The binder covered a surface of ribosome maturation factor RimP, from Bacteroidales, made up of a helix, a β-strand, their flanking loops and the end of the target chain. All structures and binding effects described here were inferred by computation rather than observed in experiments.

Target sequence: MDKEKIISSIGNAVGERGCFIVDVTVSRDNDIVLTIEKETGDIDLEDCVSVNDAFLAIFDKDAEDYSLTVTSAGLEQPFKVPKQYAKAIGSAVEVQLKGGRKITGILTEADDEGISLRYSRKEAVEGKKKKVIVEHEDRFTHEETNSVVPHIVFTK

Starting 93-residue minibinder: QLLTPAELARLRRAVRAFQETESVEAADDFIAVREELGPERVEPVFFPPGEPASERRARLLAGLASPDPEERVAALRKIFPGQFAVTTRVRRR

Structure prediction before any mutation:
């Protein structure tokens, strides 16, 4: 089955549920994974079921065998579409930069050019015996970033 | 102080159980694990190190301590959104 045909065919049904498509993957064996997220608020199982049922109504069993998994976007999954960035403004994210640097902070802006991230560090300040917390706000282009994910701290 | 690998594994299992069910029982199991390990040691799971205090952070922490179990679930869902999947196999006739 064709990924672009899936996206164009199911887009209205996904939108009617108040969701948006994050990703579509299609294996050689027609194992289809449709990843969705809620535009506002929290996705639930009924959202996934409703989209699943709409897909089956559009792509019934006339032509091909397939397996469909409708899933919510998970934790530790990189943002893939602009709406995920927009939804995450004001929330904690982890940004992996090209070159291996990782920064964790609050996403303050996101647009076609890049993102803005606010974070704090303890830094040595001239004339003080102990480090102080210094707030930073830095901007990164999308070309400078490898990934942006929701923040979860798991060592290793 | 950082969590040990075993302590992190306990937290990950509790988070996963909550994400799959979003039940009061799973939320309270996570909260109990957090209290046992020490809220300060678990705090980086919610907020990055060095993150400035915010009203959102204060509201989430207050929600985890709420006497109302539905408020505890709601707070934890904001930190660890649910992960749902529905799988259907379709065979040609």
């Amino acid at each position: 089955m064709d990924k672009e045909k899936i996206i164009s065919s199911i887009g209205n049904a996904v939108g009617e549920r108040g969701c948006f498509i994050v990703d579509v993957t299609v294996s050689r064996d027609n194992d289809i994974v449709l990843t969705i997220e809620k535009e506002t608020g929290d996705i639930d199982l009924e959202d996934c079921v409703s989209v699943n049922d709409a897909f089956l109504a559009i792509f019934d069993k006339d032509a091909e065998d397939y397996s469909l998994t409708v899933t919510s976007a998970g934790l530790e999954q990189p943002f893939k579409v602009p709406k995920q960035y927009a939804k995450a403004i004001g929330s904690a994210v982890e940004v992996q930069l090209k070159g291996g640097r990782k920064i964790t902070g609050i996403l303050t802006e996101a647009d076609d050019e890049g993102i803005s991230l606010r974070y704090s560090r303890k830094e040595a300040v001239e004339g003080k015996k102990k480090k102080v917390i210094v707030e930073h706000e830095d901007r990164f282009t999308h070309e400078e970033t490898n990934s942006v994910v929701p923040h979860i701290v798991f060592t290793k | 102080q950082l969590l040990t690998p075993a302590e992190l594994a306990r937290l990950r299992r509790a988070v996963r159980a909550f994400q799959e069910t979003e039940s009061v029982e799973a939320a309270d199991d996570f909260i109990a694990v957090r209290e046992e390990l020490g809220p300060e040691r678990v705090e980086p799971v919610f907020f990055p190190p060095g993150e400035p205090a915010s009203e959102r952070r204060a509201r989430l922490l207050a929600g985890l301590a709420s006497p109302d179990p539905e408020e505890r679930v709601a707070a934890l869902r904001k930190i660890f959104p649910g992960q749902f999947a529905v799988t259907t196999r379709v065979r040609r006739r």

The starting design could not be placed on the target with confidence. Each new design was made by mutating the binder that was the best design so far.

## Design 1: V86T and V90L

Next to the starting design, the V86T/V90L variant was predicted to bind the target worse. Both mutations lay in the binder's strand, one adding a hydroxyl group and the other lengthening a hydrophobic side chain. Neither design had a reliable pose, so contacts could not explain the decline, and the mutations were dropped.

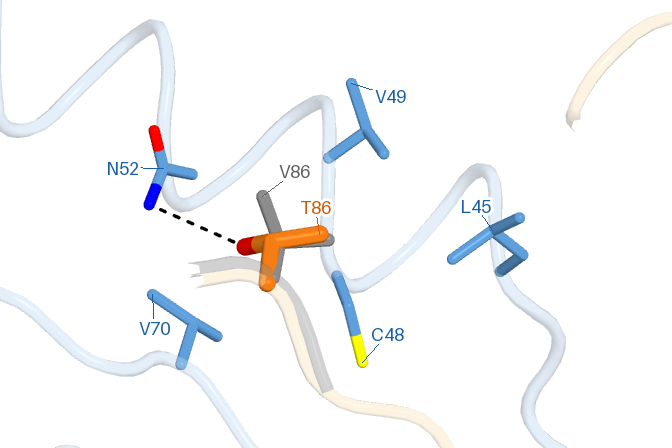
Binder mutation V86T, with the old side chain in gray, the new one in orange, and target residues L45, C48, V49, N52 and V70 in blue. These views use one predicted model apiece and draw its polar contacts as dashes; the text counts only contacts that most of the models share.

## Design 2: L8R and P44G

What L8R and P44G did to predicted binding, relative to the starting design, was essentially nothing. They put a charge in the binder's first helix and a flexible residue in its third. The binder's placement remained uncertain, and the starting design was retained.

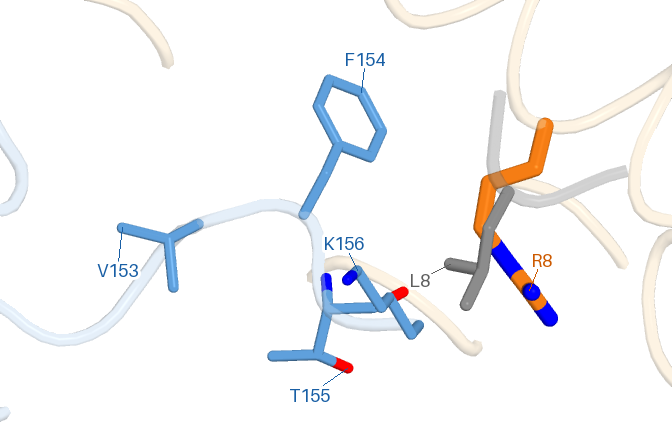
Binder mutation L8R with target residues V153, F154, T155 and K156.

## Design 3: P49Y and V90W

The P49Y/V90W variant was expected to bind more weakly than the starting design. Aromatic side chains in a binder loop and in the strand, respectively, yielded no dependable pose to interpret. Neither was kept.

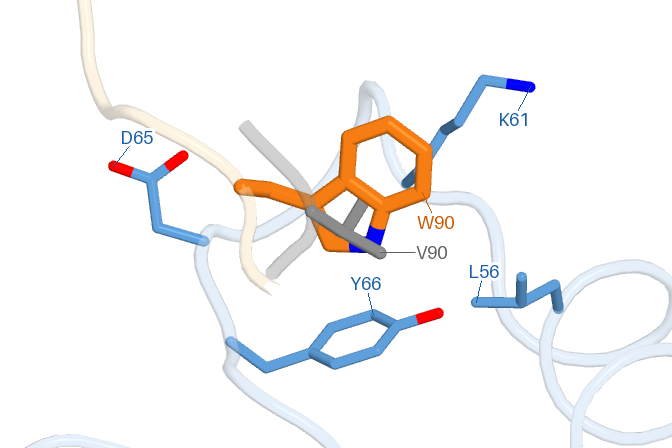
Binder mutation V90W with target residues L56, K61, D65 and Y66.

## Design 4: R34V and V86W

For this binder, R34V with V86W helped predicted binding, and a defined pose emerged. In the binder's strand, W86 rested against target V49 and N52, while its backbone hydrogen-bonded to target N52 and to the backbone of target V70. Binder V34, in the second helix, had no lasting target contact, so any contribution from it was probably indirect. This comparison could not separate the mutations, and both were carried forward.

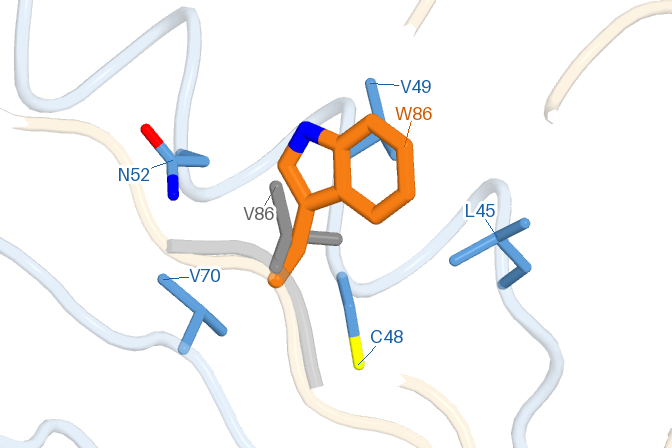
Binder mutation V86W with target residues L45, C48, V49, N52 and V70.

## Design 5: F84L and R93N

Variant F84L/R93N was computed to be affinity-lowering relative to design 4. In the binder's strand, F84 had packed against target I43, D44 and L45, with backbone hydrogen bonds to target T71 and S72, whereas the binder's terminal R93 had made no persistent contact. The variant could no longer be placed reliably. Loss of the aromatic ring was a plausible but unproven cause, and both mutations were discarded.

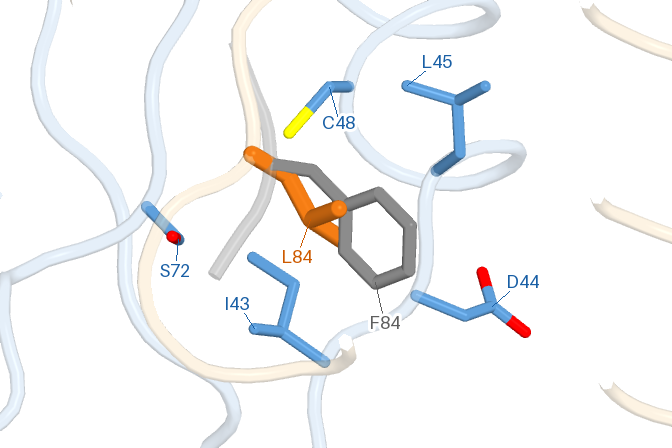
Binder mutation F84L with target residues I43, D44, L45, C48 and S72.

## Design 6: P81Q and R92K

Next to design 4, the P81Q/R92K variant was predicted to bind far better. In the binder's fifth helix, P81 had packed against target D42, which Q81 only grazed. Binder K92, in the terminal loop, kept the arginine's contact with target A63 and its backbone hydrogen bond to target D65. Binder Q83 gained packing against target G74. These modest changes did not readily explain so large a gain. With both mutations, this became the best design so far.

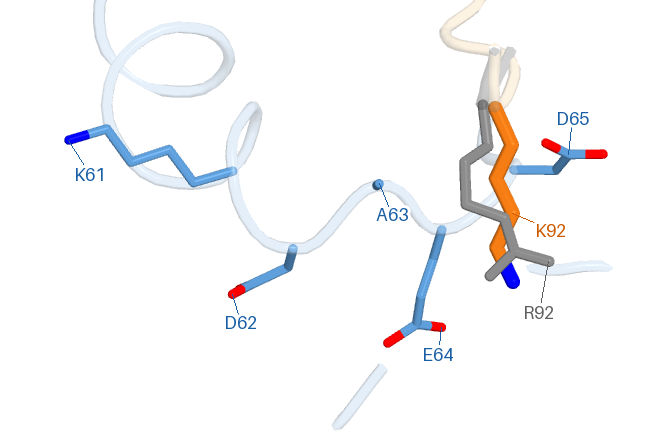
Binder mutation R92K with target residues K61 through D65.

## Design 7: G82V and A85L

The modelled effect of G82V and A85L, relative to design 6, was to reduce binding sharply. Binder G82, in the loop before the strand, had lightly touched target I43, S72 and L75, and binder A85, in the strand, had sat against target T71. No reliable pose survived. Either larger side chain may have crowded the interface, or the loop may have needed glycine's flexibility. Design 6 was retained.

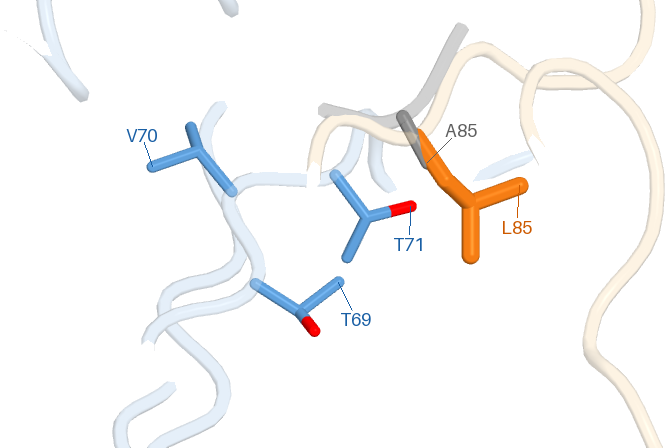
Binder mutation A85L with target residues T69, V70 and T71.

## Design 8: F84L and T87K

The F84L/T87K variant was expected to bind much more weakly than design 6. In the binder's strand, L84 kept the backbone hydrogen bonds and the contact with target D44 but lost target I43 and L45. Binder T87 had hydrogen-bonded to and packed against target T69, whereas K87 only brushed it and nearby residues. Binder Q83 gained a hydrogen bond to target T71 but left target L75. Lost hydrophobic packing and lost threonine pairing could each have contributed, and neither mutation was kept.

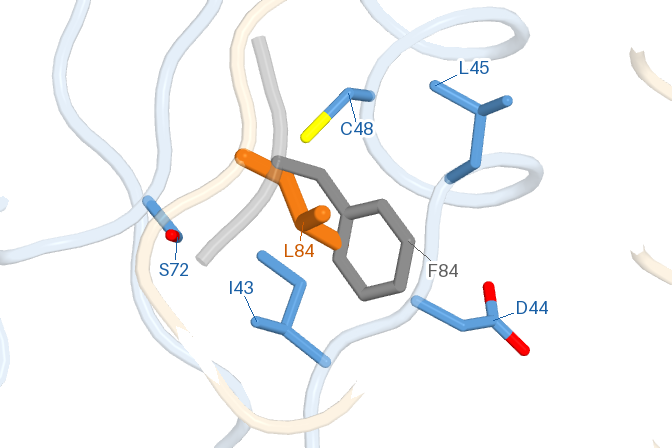
Binder mutation F84L with target residues I43, D44, L45, C48 and S72.

## Design 9: E51P and K92Y

Introduced into design 6, E51P with K92Y greatly hindered predicted binding. Both lay in binder loops. Proline removed the packing of binder E51 against target Q77, tyrosine preserved the contacts with target A63 and D65, and binder R12 gained contact with target L45. The contacts hardly accounted for the size of the loss, although proline may have distorted its loop. The mutations were dropped.

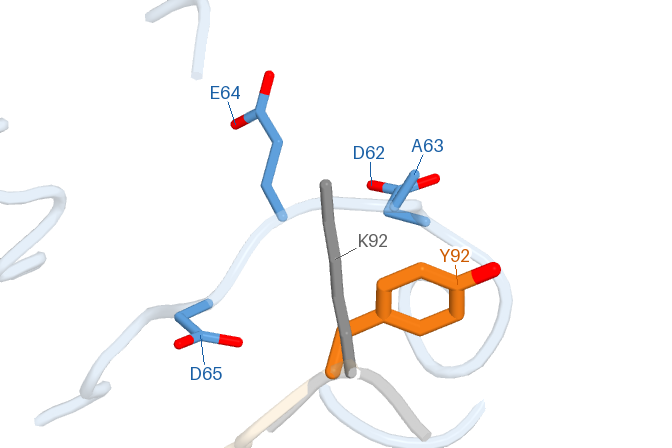
Binder mutation K92Y with target residues D62 through D65.

## Design 10: R12H and F80R

Variant R12H/F80R was computed to be strongly affinity-lowering relative to design 6. In the binder's first helix, R12 had formed a salt bridge with target E46. The shorter, mostly neutral histidine offered a hydrogen bond and packing instead, and still touched target V49. In the fifth helix, F80R removed a marginal contact with target I43. Among other shifts, binder F84 lost target I43 and binder Q83 lost target L75. The missing charge pair may have mattered, but it was not tested alone. Design 6 was retained.

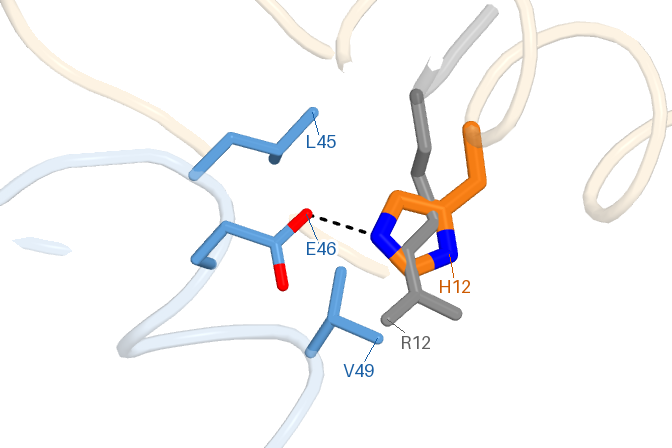
Binder mutation R12H with target residues L45, E46 and V49.

## Design 11: G82E and F84S

Next to design 6, the G82E/F84S variant was predicted to bind far worse. Binder S84 kept the backbone hydrogen bonds and touched target L45 but no longer reached target I43 or D44. Binder E82 packed against target L75, while binder R56 lost that contact. Gains elsewhere, including a salt bridge from binder R12 to target D53, apparently could not offset losing the ring, the glycine or both. Neither mutation was kept.

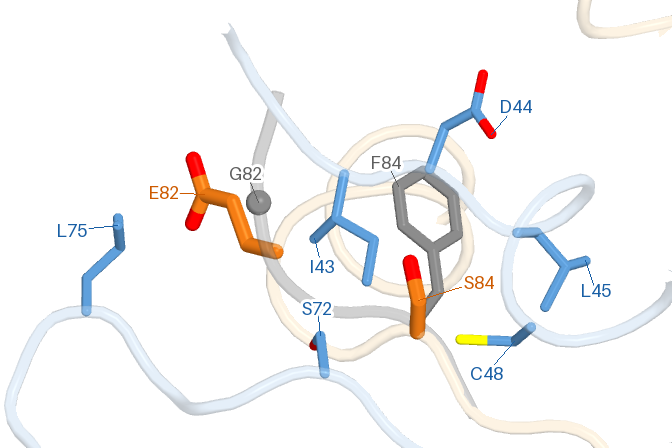
Binder mutations F84S and G82E with target residues I43, D44, L45, C48, S72 and L75.

## Design 12: F84A and K92R

What F84A and K92R did to modelled binding, relative to design 6, was reduce it greatly. Binder A84 retained the backbone hydrogen bonds but lost target I43, as leucine and serine had. Binder R92 made the same contacts as lysine, binder W86 gained target C48, and binder Q83 lost target G74. The missing ring was again a likely factor, but K92R also reversed a mutation from design 6 and could have shared the cost. Both were discarded.

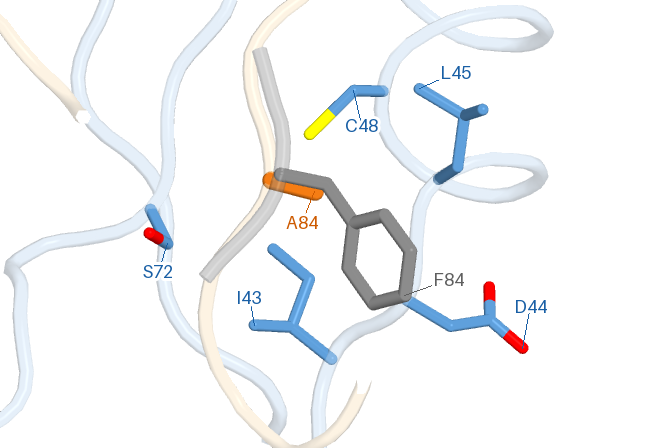
Binder mutation F84A with target residues I43, D44, L45, C48 and S72.

## Design 13: R12Y and R16H

The R12Y/R16H variant was expected to bind far more weakly than design 6. Both arginines, a turn apart on the binder's first helix, had formed salt bridges with target E46. Binder Y12 merely skimmed target L45, and binder H16 made only a hydrogen bond to target E46. Binder Q83, F84 and W86 also lost contacts. As in design 10, the result suggested that this acidic site favored long, positively charged partners. The arginines were retained.

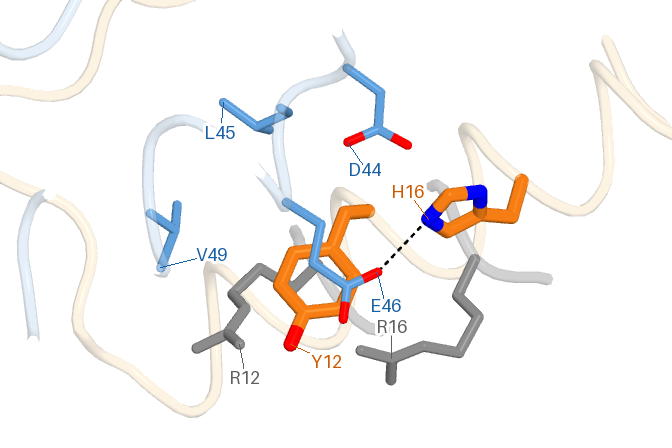
Binder mutations R12Y and R16H with target residues D44, L45, E46 and V49.

## Design 14: A53N and Q83R

In design 6, the loop mutations A53N and Q83R hindered predicted binding. Binder position 53 had no stable target contact before or after. Binder R83 added hydrogen bonds to target T71 and the target S72 backbone and stayed against target A73 and G74, but lost target L75. Binder T88 and R89 lost packing against target N52 and S67, respectively, so the longer side chain may have shifted the strand. Neither mutation was carried forward.

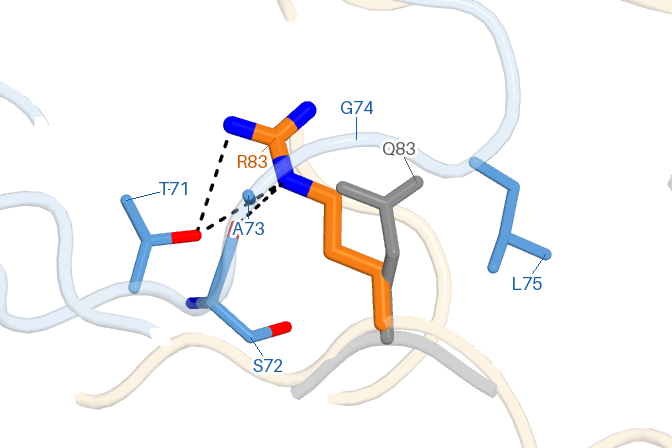
Binder mutation Q83R with target residues T71 through L75.

## Design 15: T88L

Variant T88L was computed to be strongly affinity-lowering relative to design 6. Leucine kept this strand position's packing against target L56 and its backbone pairing with target L68, but lost the hydrogen bond and packing with target N52. Binder L8, F84 and W86 also lost contacts, although binder R93 gained a salt bridge with target D62. This single mutation suggested that threonine's hydroxyl group, its strand-favoring branched shape or both were important. Design 6 remained the best design so far.

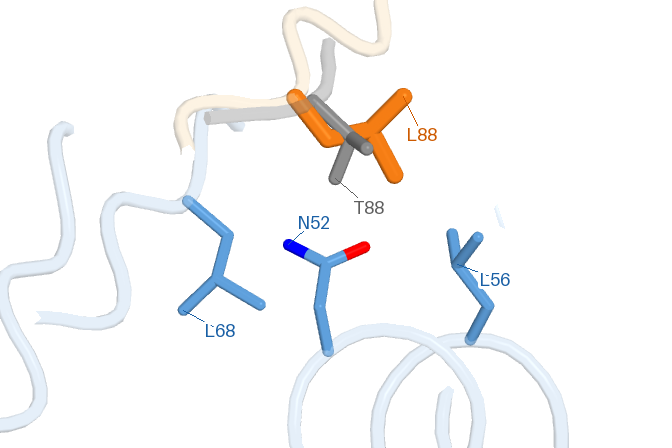
Binder mutation T88L with target residues N52, L56 and L68.

## Design 16: W86V

Next to design 6, the W86V variant was predicted to bind better. The restored valine in the binder's strand packed against target C48 and N52 rather than V49 and N52, and kept the backbone pairing with target V70 while losing the backbone hydrogen bond to target N52. Binder R12 gained packing against target L45 and binder Q19 a hydrogen bond to target D44, while binder L8, V45 and T87 lost packing. The smaller residue may have let the first helix settle more favorably. Tryptophan was thus unnecessary in this background, and W86V was kept.

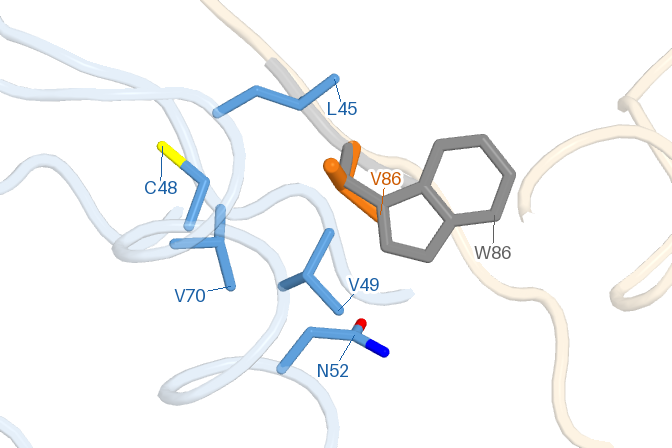
Binder mutation W86V with target residues L45, C48, V49, N52 and V70.

## The final design and the target's preferences

Design 16 was the best overall, with a confidently modelled interface and far better predicted binding than the start. It differed from the start only by R34V, P81Q and R92K, whose direct contacts did little to explain the gain.

Final sequence: QLLTPAELARLRRAVRAFQETESVEAADDFIAVVEELGPERVEPVFFPPGEPASERRARLLAGLASPDPEERVAALRKIFQGQFAVTTRVRKR

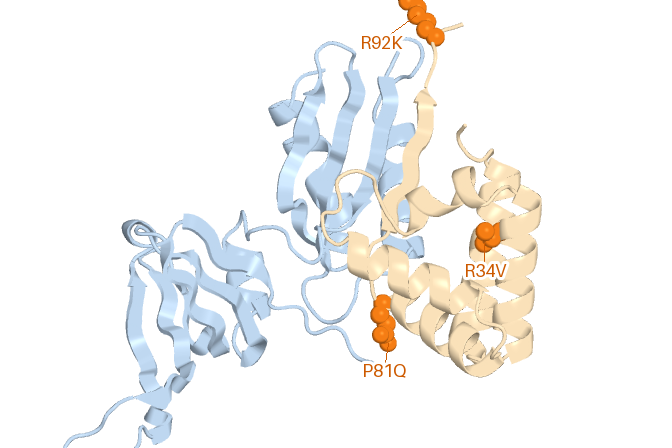
The whole final complex, with the target in pale blue, the binder in pale orange and the side chains that differ from the start as orange spheres.

The predictions favored a binder strand whose positions 84, 86, 88 and 90 paired backbone to backbone with target S72, V70, L68 and Y66, respectively. Along that strand, they favored phenylalanine at 84 to cover target I43 through L45, compact valine over tryptophan at 86, and threonine at 88 to hydrogen-bond to target N52. Threonine at binder position 87 appeared to suit target T69. Beyond the strand, they favored arginines at binder positions 12 and 16 facing target E46, and glutamine at 83 lying along target A73 through L75.

The predictions disfavored designs that shrank binder F84, enlarged G82 or A85, removed the positive charges at 12 and 16, or put longer side chains at 83, 87 or 88, as well as the E51P/K92Y pair. Only binder positions 86 and 88 were tested by single mutations, so the other preferences were inferred from paired changes and remained less certain.